# Side-chain chemistry at a nanobody interface with the CheW-like domain of CheA

A protein surface built largely from strands poses a mixed chemical problem: a partner must cover hydrophobic side chains while accommodating the backbone groups and charges beside them. The site considered here lies on the CheW-like domain of the chemotaxis protein CheA from Rhizobium meliloti, where leucine, isoleucine and methionine are interspersed with glutamine, glutamate and arginine. All structures and outcomes are computed rather than measured, with each effect derived by comparing predicted interfaces.

Target sequence: VLDGMVVTVANQTLVVPLTAIVETLQPEASAIHSFGSSQRLISIRDSFCPLVDVGRILNFRGAQANPVEGVALLVESEGGGQRALMVDAIQGQRQVVIKSLEANYTHVPGIAAATILGDGRVALILDVDAIVAASRG

Starting nanobody (VHH, 118 residues): DVQLVESGGGLVQPGGSLRLSCVASGFPVDVWRMGWVRQAPGKGLEWVSEIDIKGNTYYADSVKGRFAISRDNAKNTLYLQMNRLKPEDTAVYYCARGEGGRGDFKYAGQGTQVTVSS

This is the structural model for those sequences.
Amino acid sequence: VLDGMVVTVANQTLVVPLTAIVETLQPEASAIHSFGSSQRLISIRDSFCPLVDVGRILNFRGAQANPVEGVALLVESEGGGQRALMVDAIQGQRQVVIKSLEANYTHVPGIAAATILGDGRVALILDVDAIVAASRG
Amino acid sequence: DVQLVESGGGLVQPGGSLRLSCVASGFPVDVWRMGWVRQAPGKGLEWVSEIDIKGNTYYADSVKGRFAISRDNAKNTLYLQMNRLKPEDTAVYYCARGEGGRGDFKYAGQGTQVTVSS
């Protein structure tokens, strides 16, 4: 059983483990800073935090997401460091039952498991550490 | 649209109790840090209490032990149970949604008046 935040990214339903989440943020354009062609940061009080385009990393969309059109989840990976995960919407918190991706199933990068929500929807449980690692490369 | 509507205020004698309610619209109450601030007559805003997304609760020293913050996700409502009220608790109480660190609130409702008087 996992407590998680149910989110929407490119019309896919994902669950972000609550233990990884520090805070929910509403990005504002004045807080977004771009470096180079693809690296973006969000300013949070006294520091800067990398924005992570979850939809791009998971190949759910080709175009860069606009952070101000969605919501950000400030997460902390087990490897250290904070990141702001860009999602399109947050639906609520749920307790979910983890269903592992079995040995006969190809591992999906960035996804730890799947679950079925109480309303019958299938949701993918995000592997926060993997998403953070992929955002560096 | 983000909306917060407070209710439950009123006139109460010292030592009495009130429960304030805040109905949230436009967002689920359990996905954002939520809290209560108050403004006494002629004074600035004072942080009172908050509840984070994980359900941890925090209180100003002046109300600790007397007030209890909670939320009801099914009703999308935030509550503040106020016990053993004192004249110095007289204020307009605002429900607020926060971003960033503790006490950093961005949205607030219209407020509800609490008056503690003999």

Numbering is sequential along each chain and follows no antibody scheme. Every substitution is in the binder, and each variant is made from and compared with the baseline, the best design up to that point.

## CDR2 and the flanking salt bridges

Lys54Leu replaces a CDR2 lysine that rests against target Leu18 and hydrogen-bonds to the backbone of target Ile21. Against the baseline, this variant is predicted to be worse. Leucine keeps the Leu18 contact, but its side chain cannot donate a hydrogen bond. New contacts elsewhere, including a backbone hydrogen bond from binder Gly101 to target Glu23, come with binder Glu99 approaching the like-charged target Glu28. The lost bond at position 54 is a likely cause of the decline.

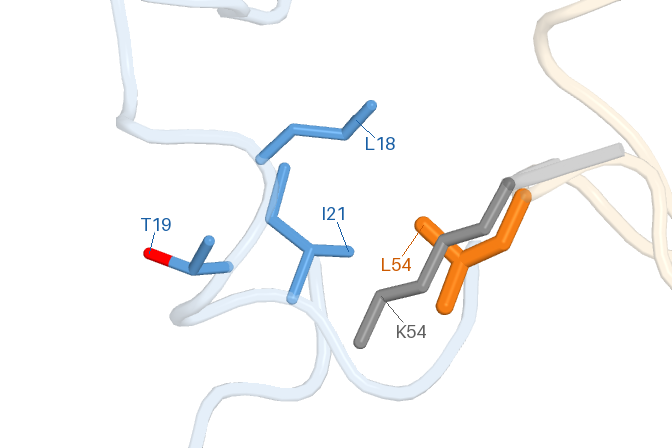
Lys54Leu is shown with the old side chain in gray, the new one in orange, and target Leu18, Thr19 and Ile21 in blue. Here and below, any dashes link polar atoms that lie close in one sampled model; some don't hold up in repeat predictions, and the text doesn't count them.

Trp32Tyr/Lys54Phe changes the same lysine along with a CDR1 tryptophan that covers target Thr24, Leu25, Gln26 and Val71. The net result is poorer predicted binding. Tyrosine reaches only Thr24 and Leu25, while phenylalanine touches target Leu18 without bonding to Ile21. The salt bridge from binder Arg33 to target Glu23 also disappears. The missing donor may again matter, but the two substitutions cannot be judged separately.

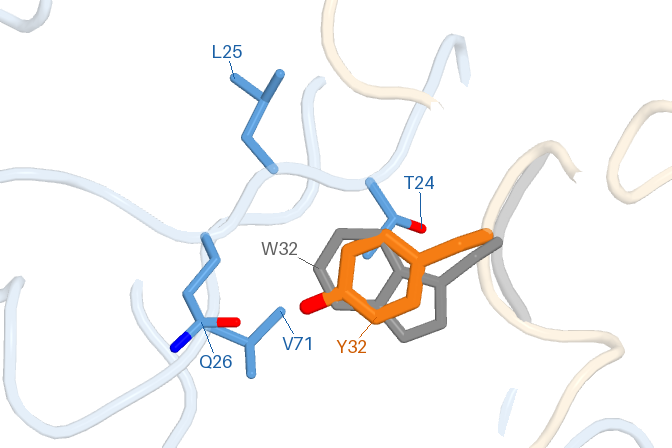
Trp32Tyr is shown with target Thr24, Leu25, Gln26 and Val71.

Ile53Thr alters a CDR2 residue that lies against target Leu18 and Ile21 and bonds through its backbone to target Gln93. The outcome is a large loss of predicted binding. The variant cannot be placed reliably on the target, so its contacts are unknown. Threonine is smaller and more polar than isoleucine, which suggests that hydrophobic cover of this patch helps to seat the binder.

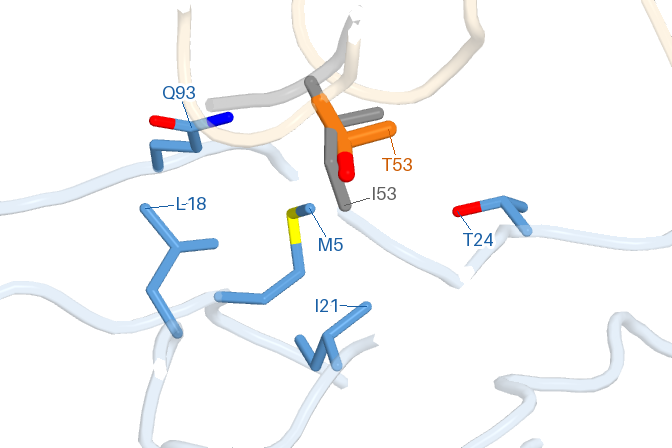
Ile53Thr is shown with target Met5, Leu18, Ile21, Thr24 and Gln93.

Asp104Trp replaces an aspartate that forms a salt bridge with Arg45, in a target loop. Following this substitution, predicted binding is essentially unaltered, and the baseline keeps aspartate. Tryptophan lies against the same arginine. Aromatic rings can associate favorably with guanidinium groups, so one interaction may roughly stand in for the other.

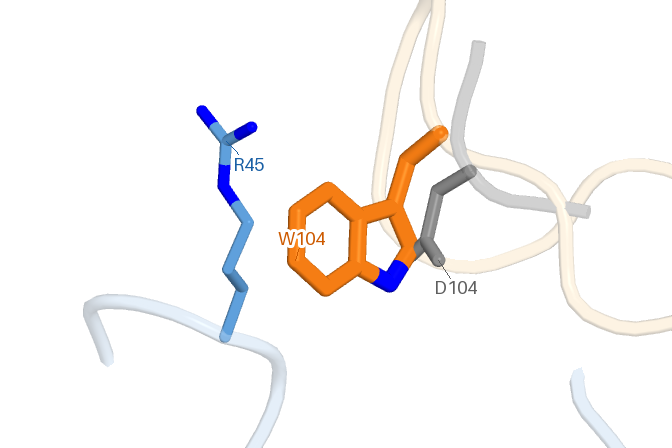
Asp104Trp is shown with target Arg45.

Arg33Asn/Lys54Val removes both the CDR1 arginine paired with target Glu23 and the lysine that engages target Leu18 and Ile21. With this pair, modelled binding weakens. Asn33 finds no lasting partner, and Val54 retains only the Leu18 contact. Either lost polar interaction could account for the result, and the starting design remains the baseline.

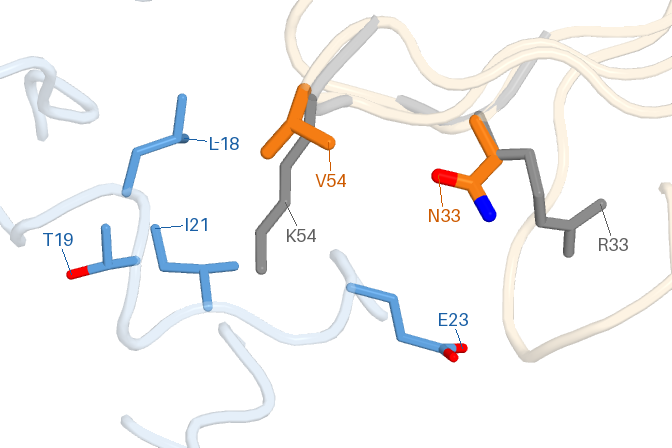
Arg33Asn/Lys54Val is shown with target Leu18, Thr19, Ile21 and Glu23.

Asp30Glu/Lys54His combines another replacement of that lysine with a longer acid in CDR1, where aspartate touches target Gln93 and bonds to it through the binder backbone. Where these substitutions are made, predicted affinity climbs, and both enter the baseline. Glu30 keeps the Gln93 contacts. His54 rests on target Leu18 and hydrogen-bonds to the backbones of both Leu18 and Ile21, while binder Glu99 comes near target Glu28. A compact ring with polar nitrogens plausibly suits a leucine flanked by exposed backbone, although the gain belongs to the pair.

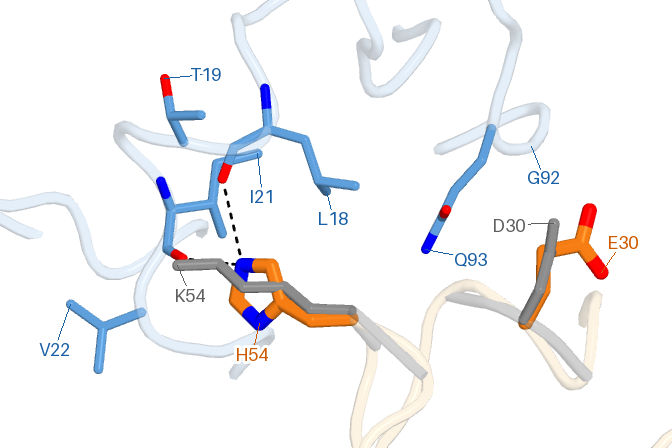
Asp30Glu/Lys54His is shown with target Leu18, Thr19, Ile21, Val22, Gly92 and Gln93.

## Contacts around target Gln26, Glu28 and Gln93

Glu99Tyr replaces a glutamate that now touches target Gln26 and sits near the negative charge of target Glu28. Against the baseline, the variant is predicted to be about equivalent, and it is not carried forward. Tyr99 removes the like-charge pairing and makes a backbone-to-backbone hydrogen bond with Gln26. The apparent repulsion therefore seems to cost little, perhaps because solvent screens it.

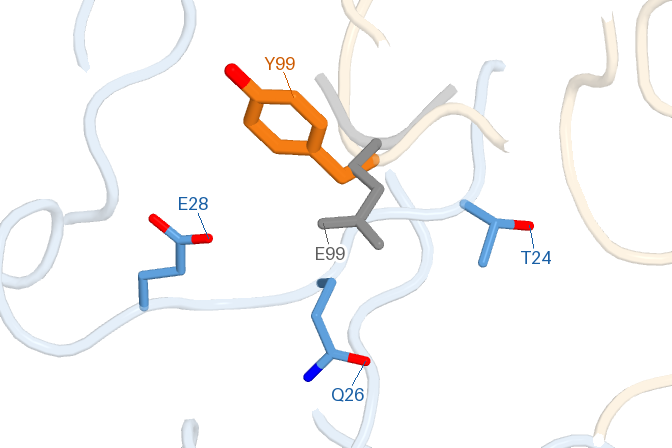
Glu99Tyr is shown with target Thr24, Gln26 and Glu28.

Glu30Asn puts a shorter, neutral side chain in place of the glutamate lying against target Gln93. The overall effect is poorer computed binding. Asparagine preserves both the packing and the backbone hydrogen bond, so the local contacts do not explain the decline. Side-chain length or charge may contribute.

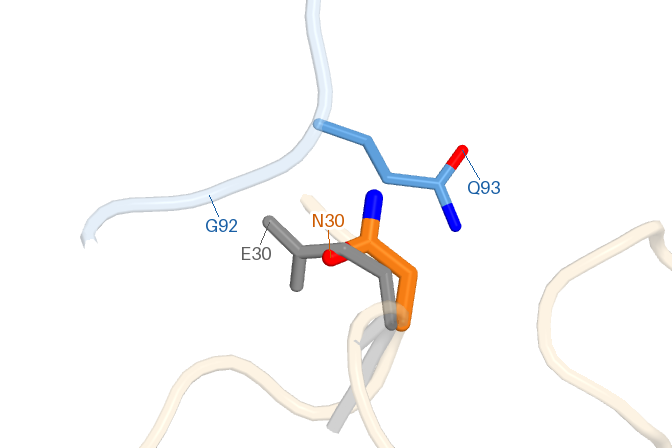
Glu30Asn is shown with target Gly92 and Gln93.

Gly101Gln/Lys106Asn changes a glycine that only grazes target Glu23 and Arg45, and a lysine that forms a salt bridge with target Glu28. The outcome is a predicted loss of binding. Gln101 reaches Arg45, but Asn106 has no persistent contact, and binder Arg33 loses its bridge to Glu23. The added packing probably fails to repay the lost charge pairing, though neither substitution is tested alone.

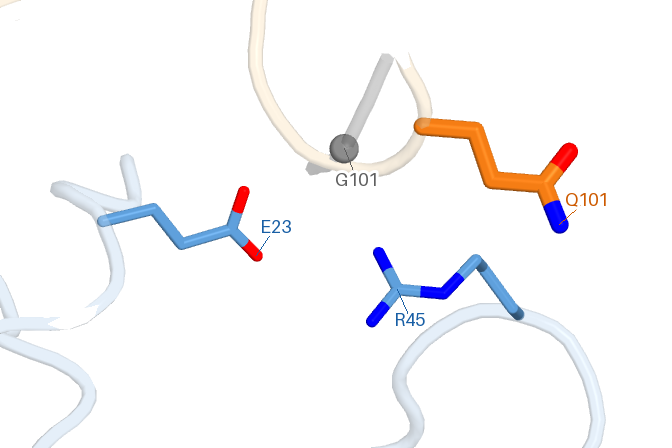
Gly101Gln is shown with target Glu23 and Arg45.

Glu30Ser sharply shortens the side chain beside target Gln93. Following this substitution, predicted binding is reduced. Serine retains the backbone hydrogen bond but no longer lies against Gln93, and a new salt bridge from binder Arg102 to target Glu28 does not rescue it. Together with the asparagine variant, this suggests that the reach or charge of glutamate adds something beyond the backbone bond.

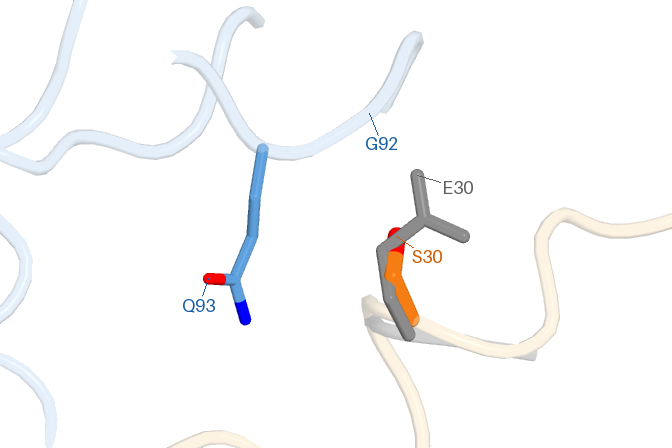
Glu30Ser is shown with target Gly92 and Gln93.

## The nonpolar surfaces of the target strands

Trp32Asn exchanges the broad ring covering target Thr24, Leu25, Gln26 and Val71 for a small amide. With this substitution, modelled binding weakens greatly. Asparagine makes only a glancing contact with Thr24, and the bridge from binder Arg33 to target Glu23 is lost. A bulky nonpolar group at position 32 may both cover the strand and help hold the neighboring arginine in place.

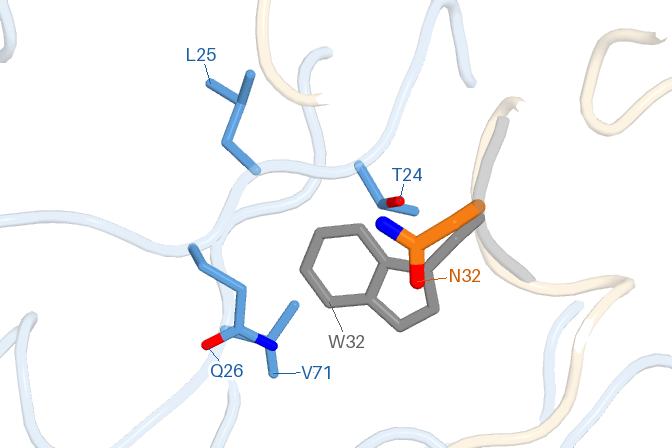
Trp32Asn is shown with target Thr24, Leu25, Gln26 and Val71.

Gly100Met adds a side chain where glycine scarcely reaches target Glu23 and Leu25. Where methionine is introduced, predicted affinity rises, and the variant becomes the baseline. Met100 settles against Ile42 on a target strand. The like-charge approach to target Glu28 shifts from binder Glu99 to Asp104. The likely benefit is that a flexible, nonpolar chain covers hydrophobic surface that glycine leaves unused.

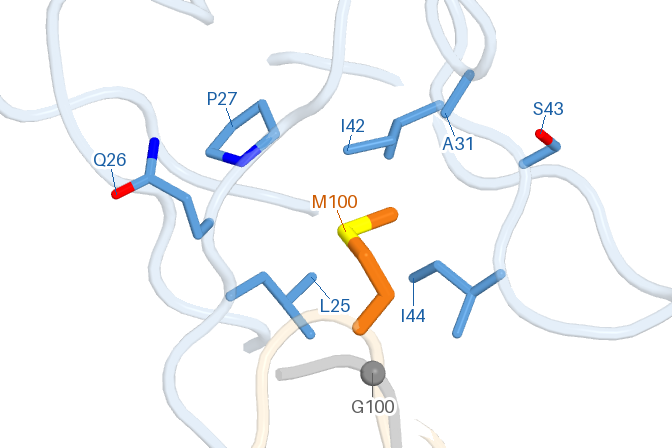
Gly100Met is shown with target residues including Leu25, Pro27, Ile42 and Ile44.

Val31Ile/His54Ile alters both CDR1 and CDR2. Val31 nestles against target Met5, Ile90 and Gly92 and bonds through its backbone to target Thr24, while His54 in this baseline touches target Leu18 and bonds to the Ile21 backbone. Against the baseline, the pair is predicted to be far worse. Ile31 keeps the partners of valine, but Ile54 loses the hydrogen bond, and the packing of binder Glu30 moves from target Gln93 to Gly92. Crowding at position 31 and lost polarity at position 54 may both contribute.

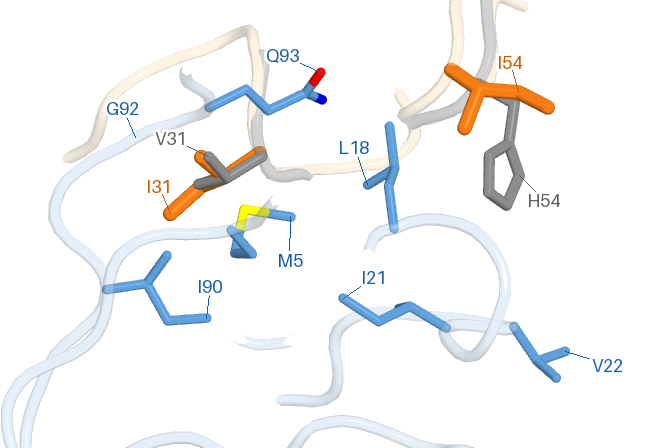
Val31Ile/His54Ile is shown with target residues including Met5, Leu18, Ile21, Ile90 and Gly92.

Val31Leu enlarges the valine facing target Met5, Ile90 and Gly92 with no accompanying change. The net result is much poorer predicted binding. Leucine keeps those contacts and the bond to target Thr24, and it also touches target Gln93, against which binder Glu30 no longer lies. Both larger residues at position 31 coincide with this disturbance of Glu30, suggesting a space that valine already fills.

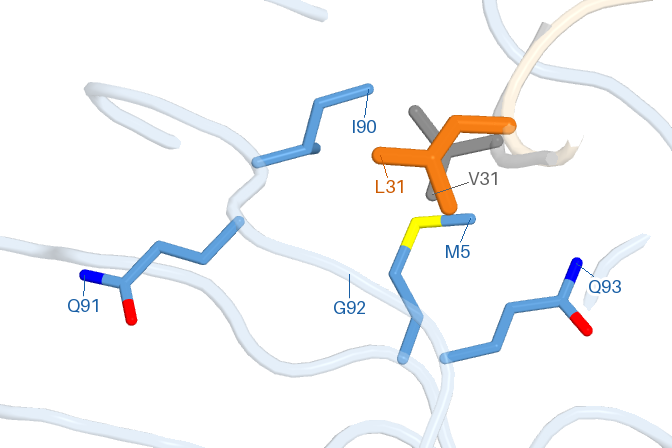
Val31Leu is shown with target Met5, Ile90, Gln91, Gly92 and Gln93.

## The margins of CDR1 and CDR2

Glu30Asp/His54Lys restores the starting residues opposite target Gln93 and target Leu18 and Ile21, now with binder Met100 present. The outcome is a loss of computed binding. Aspartate and lysine make the same kinds of contact as the residues they replace, so the contacts offer no clear explanation. The result does show that the predicted preference for the Glu30 and His54 pair holds in a second background.

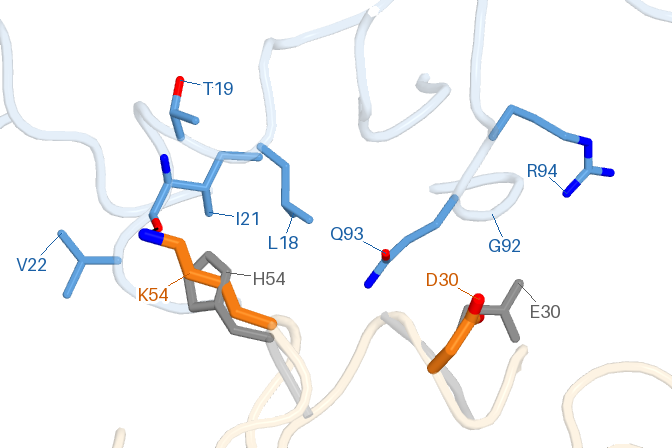
Glu30Asp/His54Lys is shown with target residues including Leu18, Ile21, Gln93 and Arg94.

Val29Leu/Asn56Asp changes one residue in CDR1 and one in CDR2, neither in sustained contact with the target. Following these substitutions, predicted binding is about the same, and the baseline stands. Neither new side chain engages the target, which probably explains the tolerance. Binder Glu30 acquires a salt bridge with target Arg94, without evident net benefit.

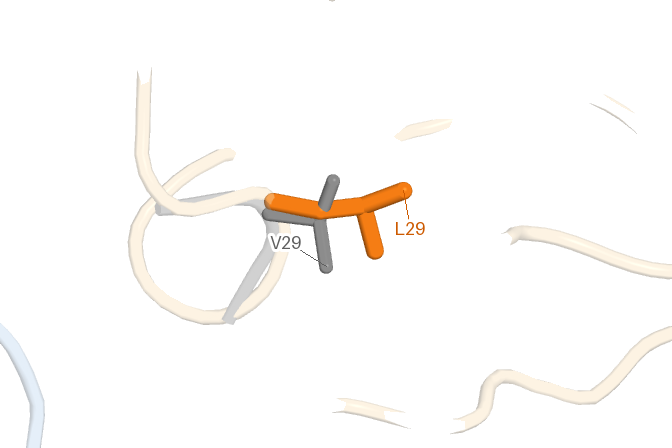
Val29Leu is shown with no target residue near enough to be drawn.

## The surface around target Thr24, Leu25 and Ile42

Met100Phe puts a rigid ring in place of the flexible chain resting on target Ile42. With phenylalanine, predicted binding weakens. The new residue touches target Glu23, Leu25, Ile44, Arg45 and Leu74 and bonds through its backbone to Glu23, but it leaves Ile42. Binder Glu99 also trades its backbone-to-backbone bond with target Gln26 for a side-chain bond to that backbone. The ring appears to rearrange this segment into a less favorable fit despite its wider reach.

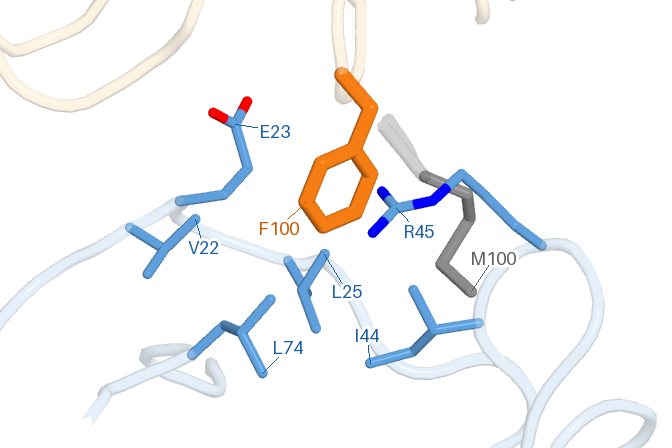
Met100Phe is shown, with the old binder laid onto the new pose, beside target Val22, Glu23, Leu25, Ile44, Arg45 and Leu74.

Trp32Phe reduces the size of the aromatic group spanning target Thr24, Leu25, Gln26 and Val71. Where this substitution is made, predicted affinity climbs, and Phe32 joins the baseline. Phenylalanine lies against Thr24 alone, and binder Asp104 is no longer close to target Glu28. The narrower contact does not itself explain the gain. A smaller ring may fit more easily while retaining the nonpolar bulk that asparagine lacks; the earlier tyrosine cannot test this idea because it came with Lys54Phe.

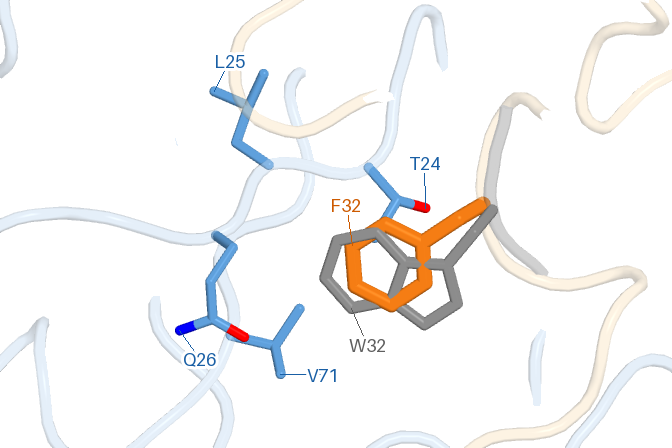
Trp32Phe is shown with target Thr24, Leu25, Gln26 and Val71.

Met100Ser replaces the methionine on target Ile42 with a short polar residue. Against the baseline, the variant is predicted to be worse, and methionine stays. Serine misses Ile42 and only brushes target Glu23, Leu25 and Ile44. Glycine, phenylalanine and serine all lack the Ile42 contact and all trail methionine, which supports that contact as the source of its advantage.

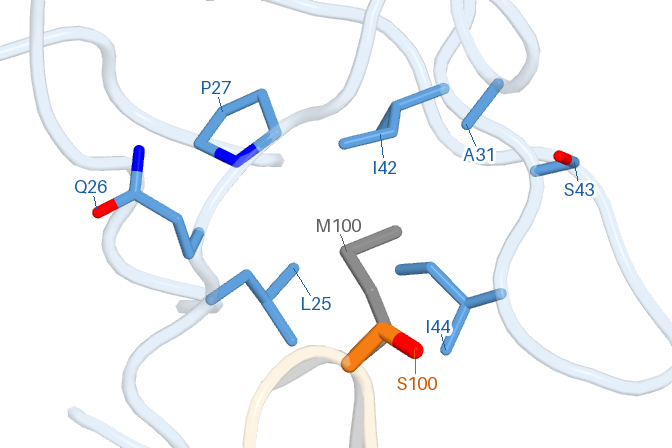
Met100Ser is shown with target residues including Leu25, Pro27, Ile42 and Ile44.

## The interface as a whole

The best design overall carries Asp30Glu/Trp32Phe/Lys54His/Gly100Met. It is predicted to bind far better than the starting nanobody, and its interface is modelled with confidence.

Final sequence: DVQLVESGGGLVQPGGSLRLSCVASGFPVEVFRMGWVRQAPGKGLEWVSEIDIHGNTYYADSVKGRFAISRDNAKNTLYLQMNRLKPEDTAVYYCARGEMGRGDFKYAGQGTQVTVSS

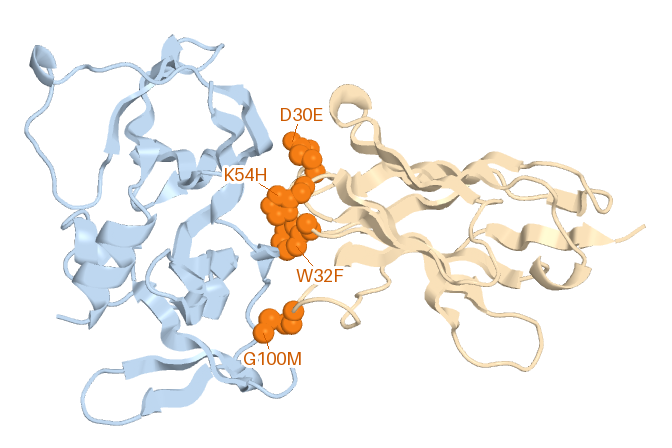
The final complex is shown with the target in pale blue, the binder in pale orange, and the side chains that differ from the start as orange spheres.

The predictions favor closely fitted nonpolar residues at binder positions 31, 32 and 53, where single substitutions produce the largest losses. Valine suits the space at target Met5, Ile90 and Gly92, an aromatic ring (preferably phenylalanine) suits target Thr24, and isoleucine suits target Ile21. A long, flexible methionine at position 100 extends this cover to target Ile42.

Around these residues, the predictions favor glutamate at binder position 30, beside target Gln93, together with histidine at position 54, which can both touch target Leu18 and hydrogen-bond to the nearby backbone. Binder Arg33 appears worth keeping opposite target Glu23, since every variant seen to lose that bridge fares worse, although none isolates it. The changes tried at binder positions 29, 56, 99 and 104 make little predicted difference.

The predictions disfavor extra bulk at binder position 31, small polar residues at 32, 53 or 100, a phenyl ring at 100, short neutral residues at 30, and purely nonpolar side chains at 54. At this site, a side chain of suitable size and polarity is expected to serve better than one that simply touches more of the target.